A valine in a loop of the target, a DUF397 domain-containing protein from Nocardia, offered a small hydrophobic knob, and both helices of a 65-residue minibinder closed around it. None of the binders described here was ever made or assayed, so every structure and every effect on binding is a prediction.

Target sequence: MSNSPKINDSTWTKSTFSDHGNACVEVRIHNDTVLIRDSKFAGDPSLQPIIAVPVALWSDFLSTVSDDSSGAGRTELGIPRVEHDPATGTTTLIDAVETTLVYTAEEWRAFLDGVRHDQFALA

Starting binder: QAEKYLKQAKKARKEVLKLKKKAKYAGKKAKKKLYKKIRKIYMLFMSLLIKAYDAMKAEAKKNHQ

The two are predicted to dock like this:
């Protein structure tokens, strides 16, 4: 049985480097997009922030993550911007329509390690 | 043709941002209603980006012949 997660259209995938039950970056496929959410969101699900990335750009987004640098991104073209805040240690994903997802350093490190171990590749 | 889809995507993006501004100060019921509309137009924005990228790939392939 494989211990490495792969993204799919049935369930939300998280990094194997995340602690059990802890908040994390979660990813799933939906049609021609990949959806990203924050598992720690509490509230009305109809208002939960979710960032979509076109499937065709997913590898480019993962390359941005793997480089682990802040940048302006190409949000109008569907690649979310990654912003690291050295004052708080948080990382923020921001899409073209100002949807934001904010992750702690621990949450982001687990995601980054998962990306670098090919756990979020398309099937 | 990619430029056409990107222009349409830009228009859809602006509409989503306008609706998000309106939703920011809306009551709970109105906010949910606005977010249903936001979701529809956000998915339109995504579909236009996908069409633009398909067109860009076709153009790049021609340039490398």
């Amino acid at each position: 049985m494989s211990n490495s997660p792969k993204i799919n259209d049935s369930t939300w995938t998280k990094s194997t480097f995340s602690d059990h039950g802890n908040a994390c970056v979660e990813v799933r496929i939906h049609n021609d997009t990949v959806l990203i959410r924050d598992s720690k969101f509490a509230g009305d699900p109809s208002l939960q922030p979710i960032i979509a990335v076109p499937v065709a750009l997913w590898s480019d987004f993962l390359s941005t993550v793997s480089d682990d640098s802040s940048g302006a991104g190409r949000t109008e073209l569907g690649i979310p911007r990654v912003e690291h805040d050295p004052a708080t240690g948080t990382t923020t994903l921001i899409d073209a329509v100002e949807t934001t997802l904010v992750y702690t350093a621990e949450e982001w490190r687990a995601f980054l390690d998962g990306v670098r171990h090919d756990q979020f590749a398309l099937a | 043709q990619a430029e056409k889809y990107l222009k349409q995507a830009k228009k859809a993006r602006k509409e989503v941002l306008k609706l998000k501004k309106k939703a920011k100060y809306a009551g709970k019921k109105a906010k949910k209603k606005l977010y249903k509309k936001i979701r529809k137009i956000y998915m339109l924005f995504m579909s236009l980006l996908i069409k633009a990228y398909d067109a860009m790939k076709a153009e790049a392939k021609k340039n490398h012949q």

That valine, Val97, was touched by Arg13, Val16, Leu17 and Lys20 from the binder's first helix and by Tyr42 from its second. The second helix stretched across the site, from the target's Asp44 and Leu47 at one end to its Leu57 and Leu77 at the other. Each mutant was made from the incumbent, the best design up to that point, and compared with it.

With L6Y + Y42F + L49I + K57E, the modelled interaction became much weaker. The binder's Tyr42 had hydrogen-bonded to the target's Asp95 and the backbone of its Ala52. Phenylalanine, lacking the hydroxyl, kept only the contact with Val97. The new Tyr6 and Ile49 both reached the target's Leu77, while the binder's Tyr53 stopped packing against it, and Glu57 found no partner. The lost hydrogen bonds were a plausible cause, though the edits could not be separated.

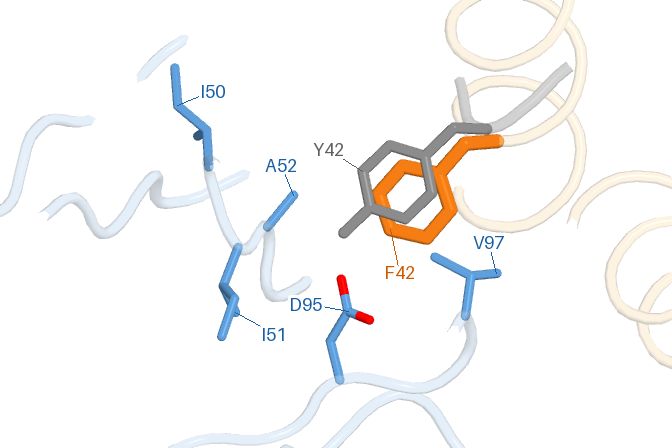
Y42F near the target's Ala52, Asp95 and Val97, with the old side chain gray, the new one orange and target residues blue. Only one of the repeated predictions is pictured each time, with dashes for its possible hydrogen bonds; the discussion ignores those that don't recur across predictions.

R13V + Y35V + Y42F + L49F was predicted to impair binding severely, and the binder could not be placed reliably. The edits removed the Tyr42 hydroxyl, the bond from Arg13 to the backbone of the target's Ala96, and the Tyr35 ring that lay against the target's Leu47. Any of these losses, or the added bulk at binder position 49, could have mattered.

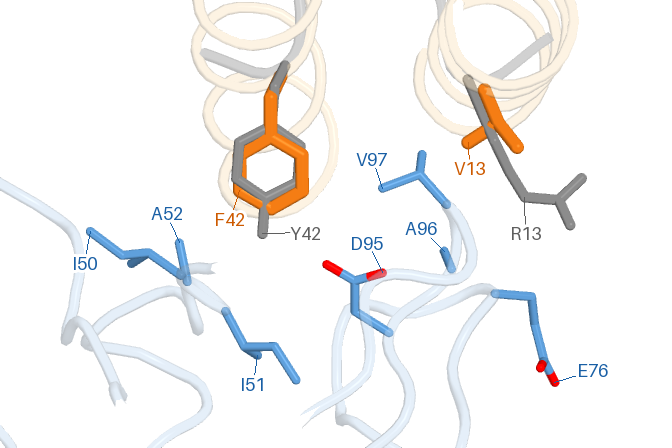
Y42F and R13V with the target's Ala52, Glu76, Asp95, Ala96 and Val97.

L49V left the modelled interaction essentially unchanged. The binder's Leu49 had only grazed the target's Glu76, Leu77 and Gly78, whereas valine settled against Leu77. The binder's Tyr53 meanwhile traded its packing on Leu77 for the target's Ala56, so the changes may have cancelled. The edit was not kept.

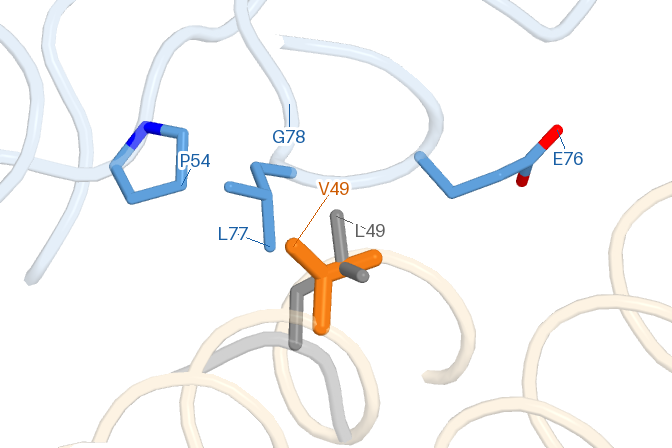
L49V beside the target's Glu76, Leu77 and Gly78.

K20L made the modelled interface deteriorate sharply. The binder's Lys20 had donated hydrogen bonds to the target's Thr99 and the backbone of Val97. Leucine could make neither and hardly reached Val97, and farther away the binder's Lys31 slipped off the target's Leu47. Even beside a hydrophobic knob, this position apparently needed a long side chain with a polar tip.

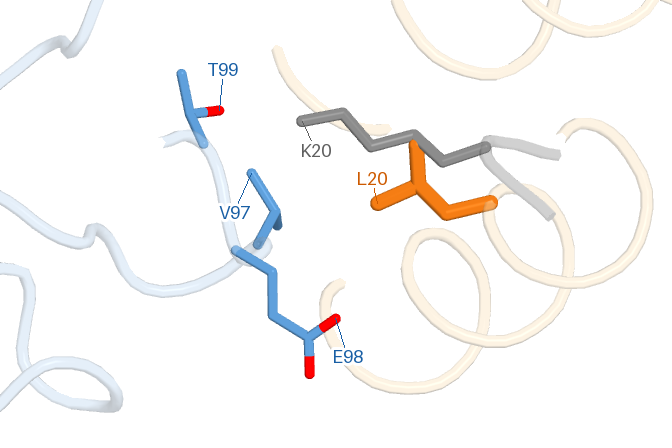
K20L with the target's Val97, Glu98 and Thr99.

Y53L was predicted to improve binding, and this mutant became the incumbent. The binder's tyrosine had lain against the target's Leu57 and Leu77, with a hydrogen bond to the Leu77 backbone. Leucine gave up Leu77 but kept Leu57 and gained the target's Pro54, while the binder's Lys32 added packing to its salt bridge with the target's Asp44. A compact aliphatic group probably fitted this nonpolar patch well enough to outweigh the lost bond.

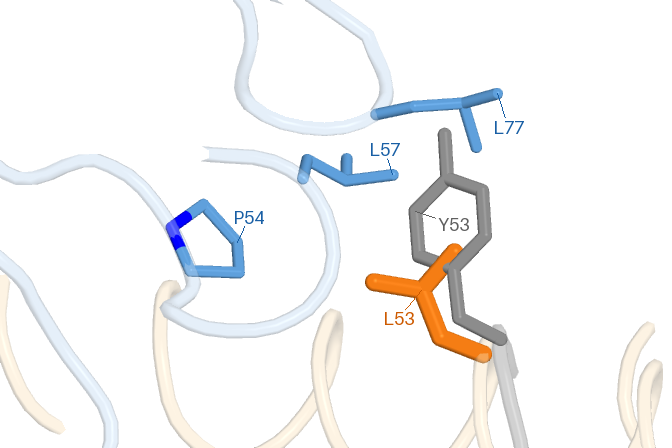
Y53L among the target's Pro54, Leu57 and Leu77.

After K57R, predicted binding stayed about level, and the incumbent remained. Lysine and arginine alike merely brushed the target's Ala56, which offered no charged partner to either.

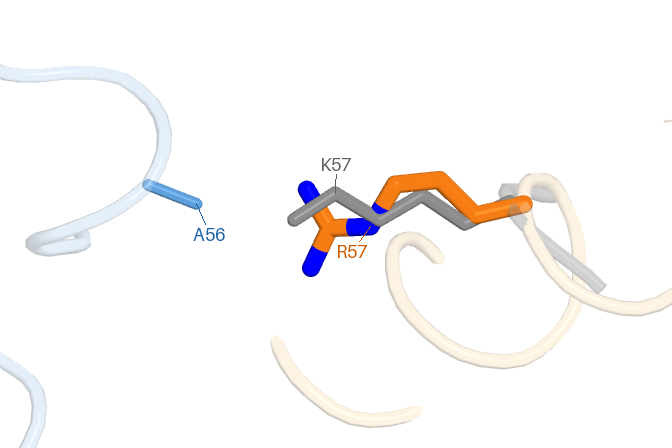
K57R next to the target's Ala56.

The modelled interaction was far weaker for L6I + R13Y + K31R + L49F, which yielded no trustworthy complex. In the incumbent, Arg13 had gripped the target's Ala96 and Val97, Lys31 had touched its Leu47, and Leu49 now rested on its Leu77, while Leu6 made no lasting contact. Rigid rings at binder positions 13 and 49 may have fitted poorly, but neither was tested alone.

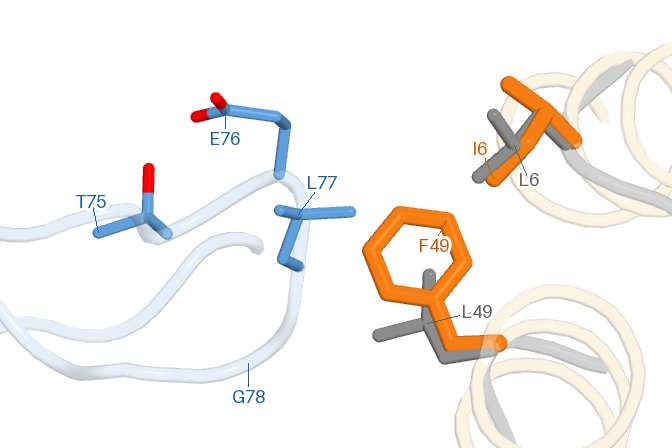
L49F and L6I, overlaid on the incumbent's pose, with the target's Thr75, Glu76, Leu77 and Gly78.

Y35I weakened the modelled interaction and was dropped. Isoleucine still touched the target's Leu47, as tyrosine had, but the binder's Lys31 lost that leucine and its Lys32 no longer packed against the target's Asp44. The broad ring seemed to help seat this end of the helix in a way that a shorter, branched side chain could not.

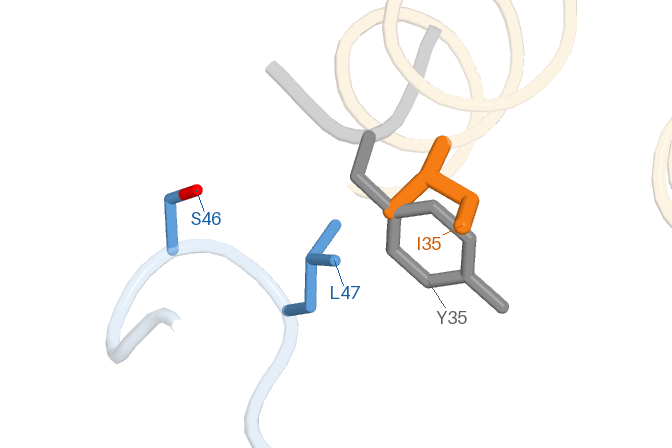
Y35I with the target's Ser46 and Leu47.

R39M made no appreciable difference to predicted binding and was not adopted. The binder's Arg39 had hydrogen-bonded to the backbone of the target's Pro45, Ser46 and Gln48, while methionine only skimmed the target's Ile50. The contacts did not explain why this cost so little, although exposed hydrogen bonds often gain little over bonds to water.

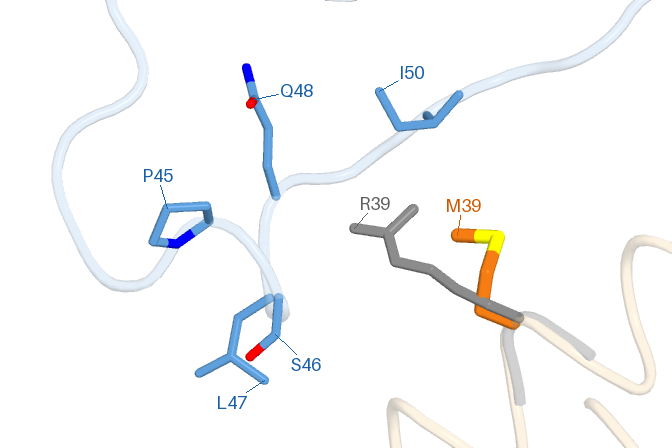
R39M near the target's Pro45, Ser46, Gln48 and Ile50.

Under L6I + K20S + K32E + I50M, the modelled interface deteriorated greatly, leaving no dependable binding arrangement. Serine was probably too short to replace the bonds made by the binder's Lys20, and K32E put a negative charge where lysine had paired with the target's Asp44. Methionine also replaced the binder's Ile50 against the target's Asp32 and Pro54. The individual costs remained unknown.

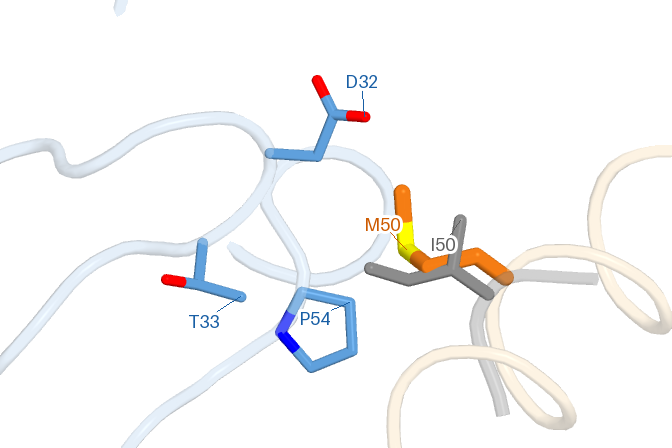
I50M with the target's Asp32, Thr33 and Pro54.

L6I + R13H + K31M + K32R was predicted to impair binding heavily. Yet the binder's His13 kept the hold on the target's Ala96 and Val97, Met31 kept Leu47, Arg32 kept the Asp44 salt bridge, and Ile6 stayed clear of the target. The losses appeared elsewhere, as the binder's Met46, Leu49 and Leu53 left the target's Thr33, Leu77 and Pro54, respectively. A shifted second helix might have been responsible, but the contacts at the edited positions gave no explanation.

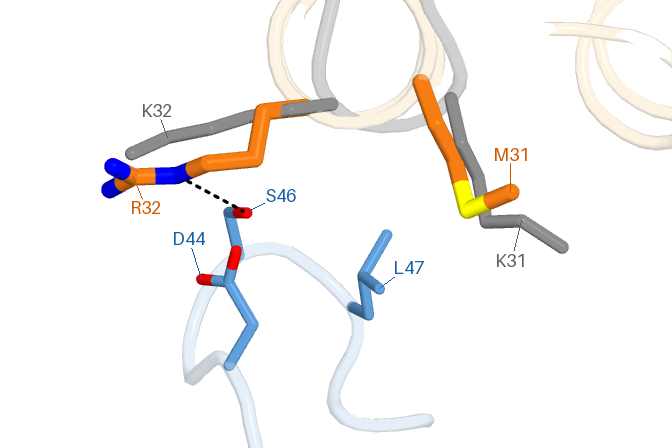
K32R and K31M with the target's Asp44, Ser46 and Leu47.

With L49K alone, the modelled interaction got much weaker. Lysine retained the contact with the target's Leu77 and even added a hydrogen bond to the backbone of Glu76. However, the binder's Arg13 lost its packing on the target's Ala96, and Met46 came away from the target's Thr33. Fitting a long, charged side chain where leucine or valine had served probably disturbed the surrounding interface.

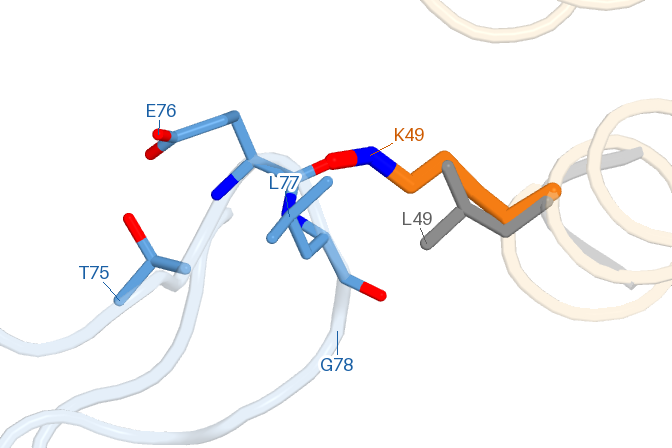
L49K beside the target's Thr75, Glu76, Leu77 and Gly78.

K20H + K32L + R39E + K57V brought a steep fall in predicted binding, and no convincing complex emerged. The binder lost the lysine that bonded to the target's Val97 and Thr99, as well as the one paired with Asp44. Glu39 also set a carboxylate where arginine had met backbone oxygens. All were plausible liabilities, while the peripheral Val57 seemed a less likely one.

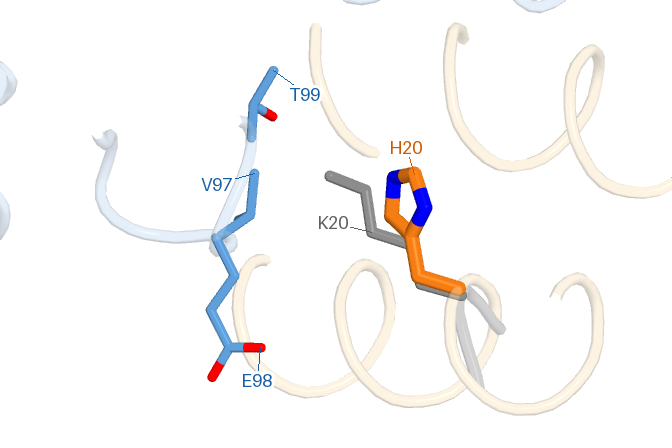
K20H, overlaid on the incumbent's pose, with the target's Val97, Glu98 and Thr99.

I50V strengthened the modelled interaction and joined Y53L in a new incumbent. The binder's isoleucine had touched the target's Asp32 and Pro54, and valine, one carbon smaller, kept only Asp32. Trimming may have let the helix sit more comfortably, though no new contact accounted for the gain.

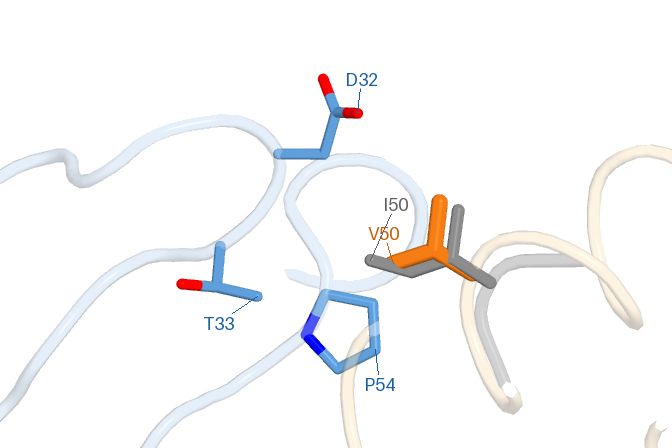
I50V with the target's Asp32, Thr33 and Pro54.

Predicted binding hardly moved with K61A, which was left behind. Neither lysine nor alanine at this position, near the binder's C-terminus, made a persistent contact with the target.

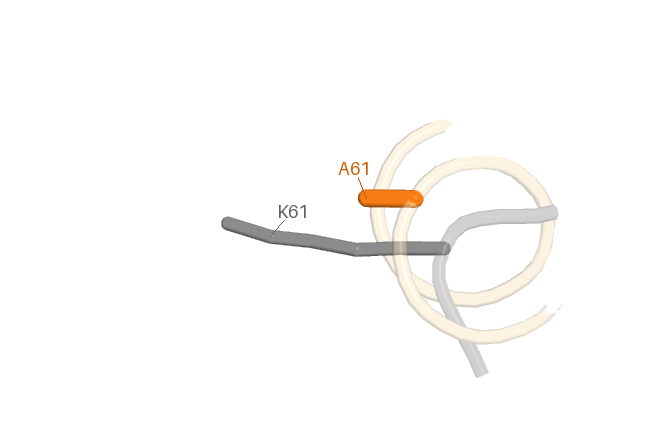
K61A, with no target residue near enough to be drawn.

D54K was likewise neutral for the modelled interface. The binder's Asp54 had no stable partner, and lysine formed a salt bridge with the target's Asp32. The charges were complementary, but a surface ion pair may barely repay the cost of shedding water. The incumbent stayed in place.

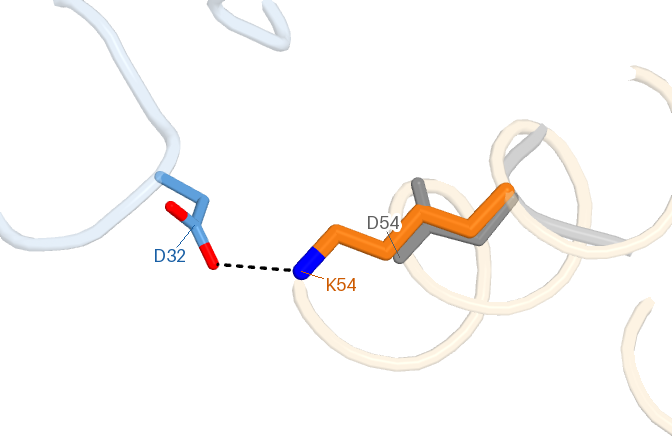
D54K and the target's Asp32.

For F45S + M46I + L49V + D54K, the modelled interface improved, and the mutant became the incumbent. The binder's Ser45 gave up the contact that phenylalanine had made with the target's Ala96. Ile46 kept the target's Thr33 and Ala52 but released Val53 and Pro54. Val49 stayed on the target's Leu77, and Lys54 paired with its Asp32.

Elsewhere, the binder's Arg13, Lys36 and Met43 gained the target's Glu76, Ser46 and Leu35, respectively, while Arg13 and Arg39 lost their bonds to the backbone of Ala96 and Ser46. Smaller side chains may have allowed the helix to reseat. L49V and D54K had each been neutral alone, and the other edits were never isolated, so the credit belonged to the combination.

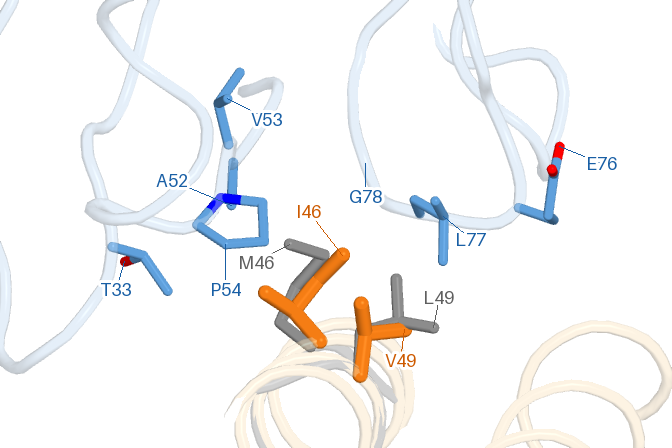
M46I and L49V with the target's Thr33, Ala52, Val53, Pro54, Glu76 and Leu77.

That mutant was the best design overall. It carried F45S + M46I + L49V + I50V + Y53L + D54K, all in the second helix, and was predicted to bind far better than the starting design, with a confidently modelled interface.

Final binder: QAEKYLKQAKKARKEVLKLKKKAKYAGKKAKKKLYKKIRKIYMLSISLVVKALKAMKAEAKKNHQ

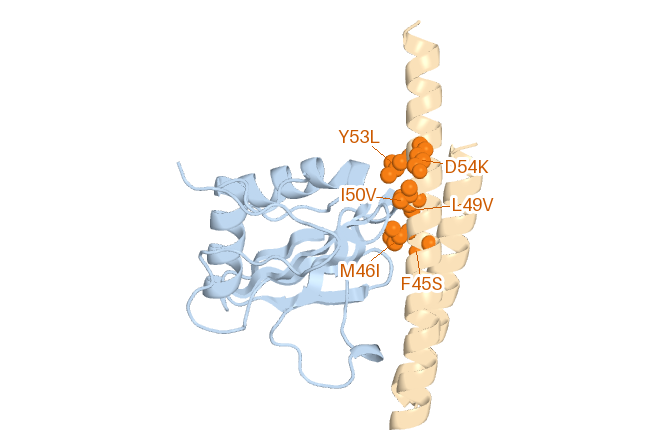
The final complex, with the target pale blue, the binder pale orange and side chains that differ from the start shown as orange spheres.

Taken together, the predictions favored a binder that enclosed the target's Val97 with Arg13, Val16, Leu17 and Tyr42, while Lys20 supplied a long hydrogen-bond donor to the Val97 backbone and Thr99. The Tyr42 hydroxyl also looked worth keeping, although it was only removed alongside other edits. At the target's Leu47 and Asp44, the predictions favored tyrosine over isoleucine at binder position 35, and every incumbent kept a positive charge at position 32.

Along the target's Thr33, Pro54, Leu57 and Leu77, they favored compact aliphatic side chains: leucine at binder position 53, valine at 50, leucine or valine at 49 and, as part of a combination, isoleucine at 46. Binder positions 39, 54, 57 and 61 each tolerated the single edit tried. The changes to avoid, by these predictions, were replacing the polar tip at position 20 with hydrocarbon, giving up the ring at 35, and forcing a long, charged side chain into position 49.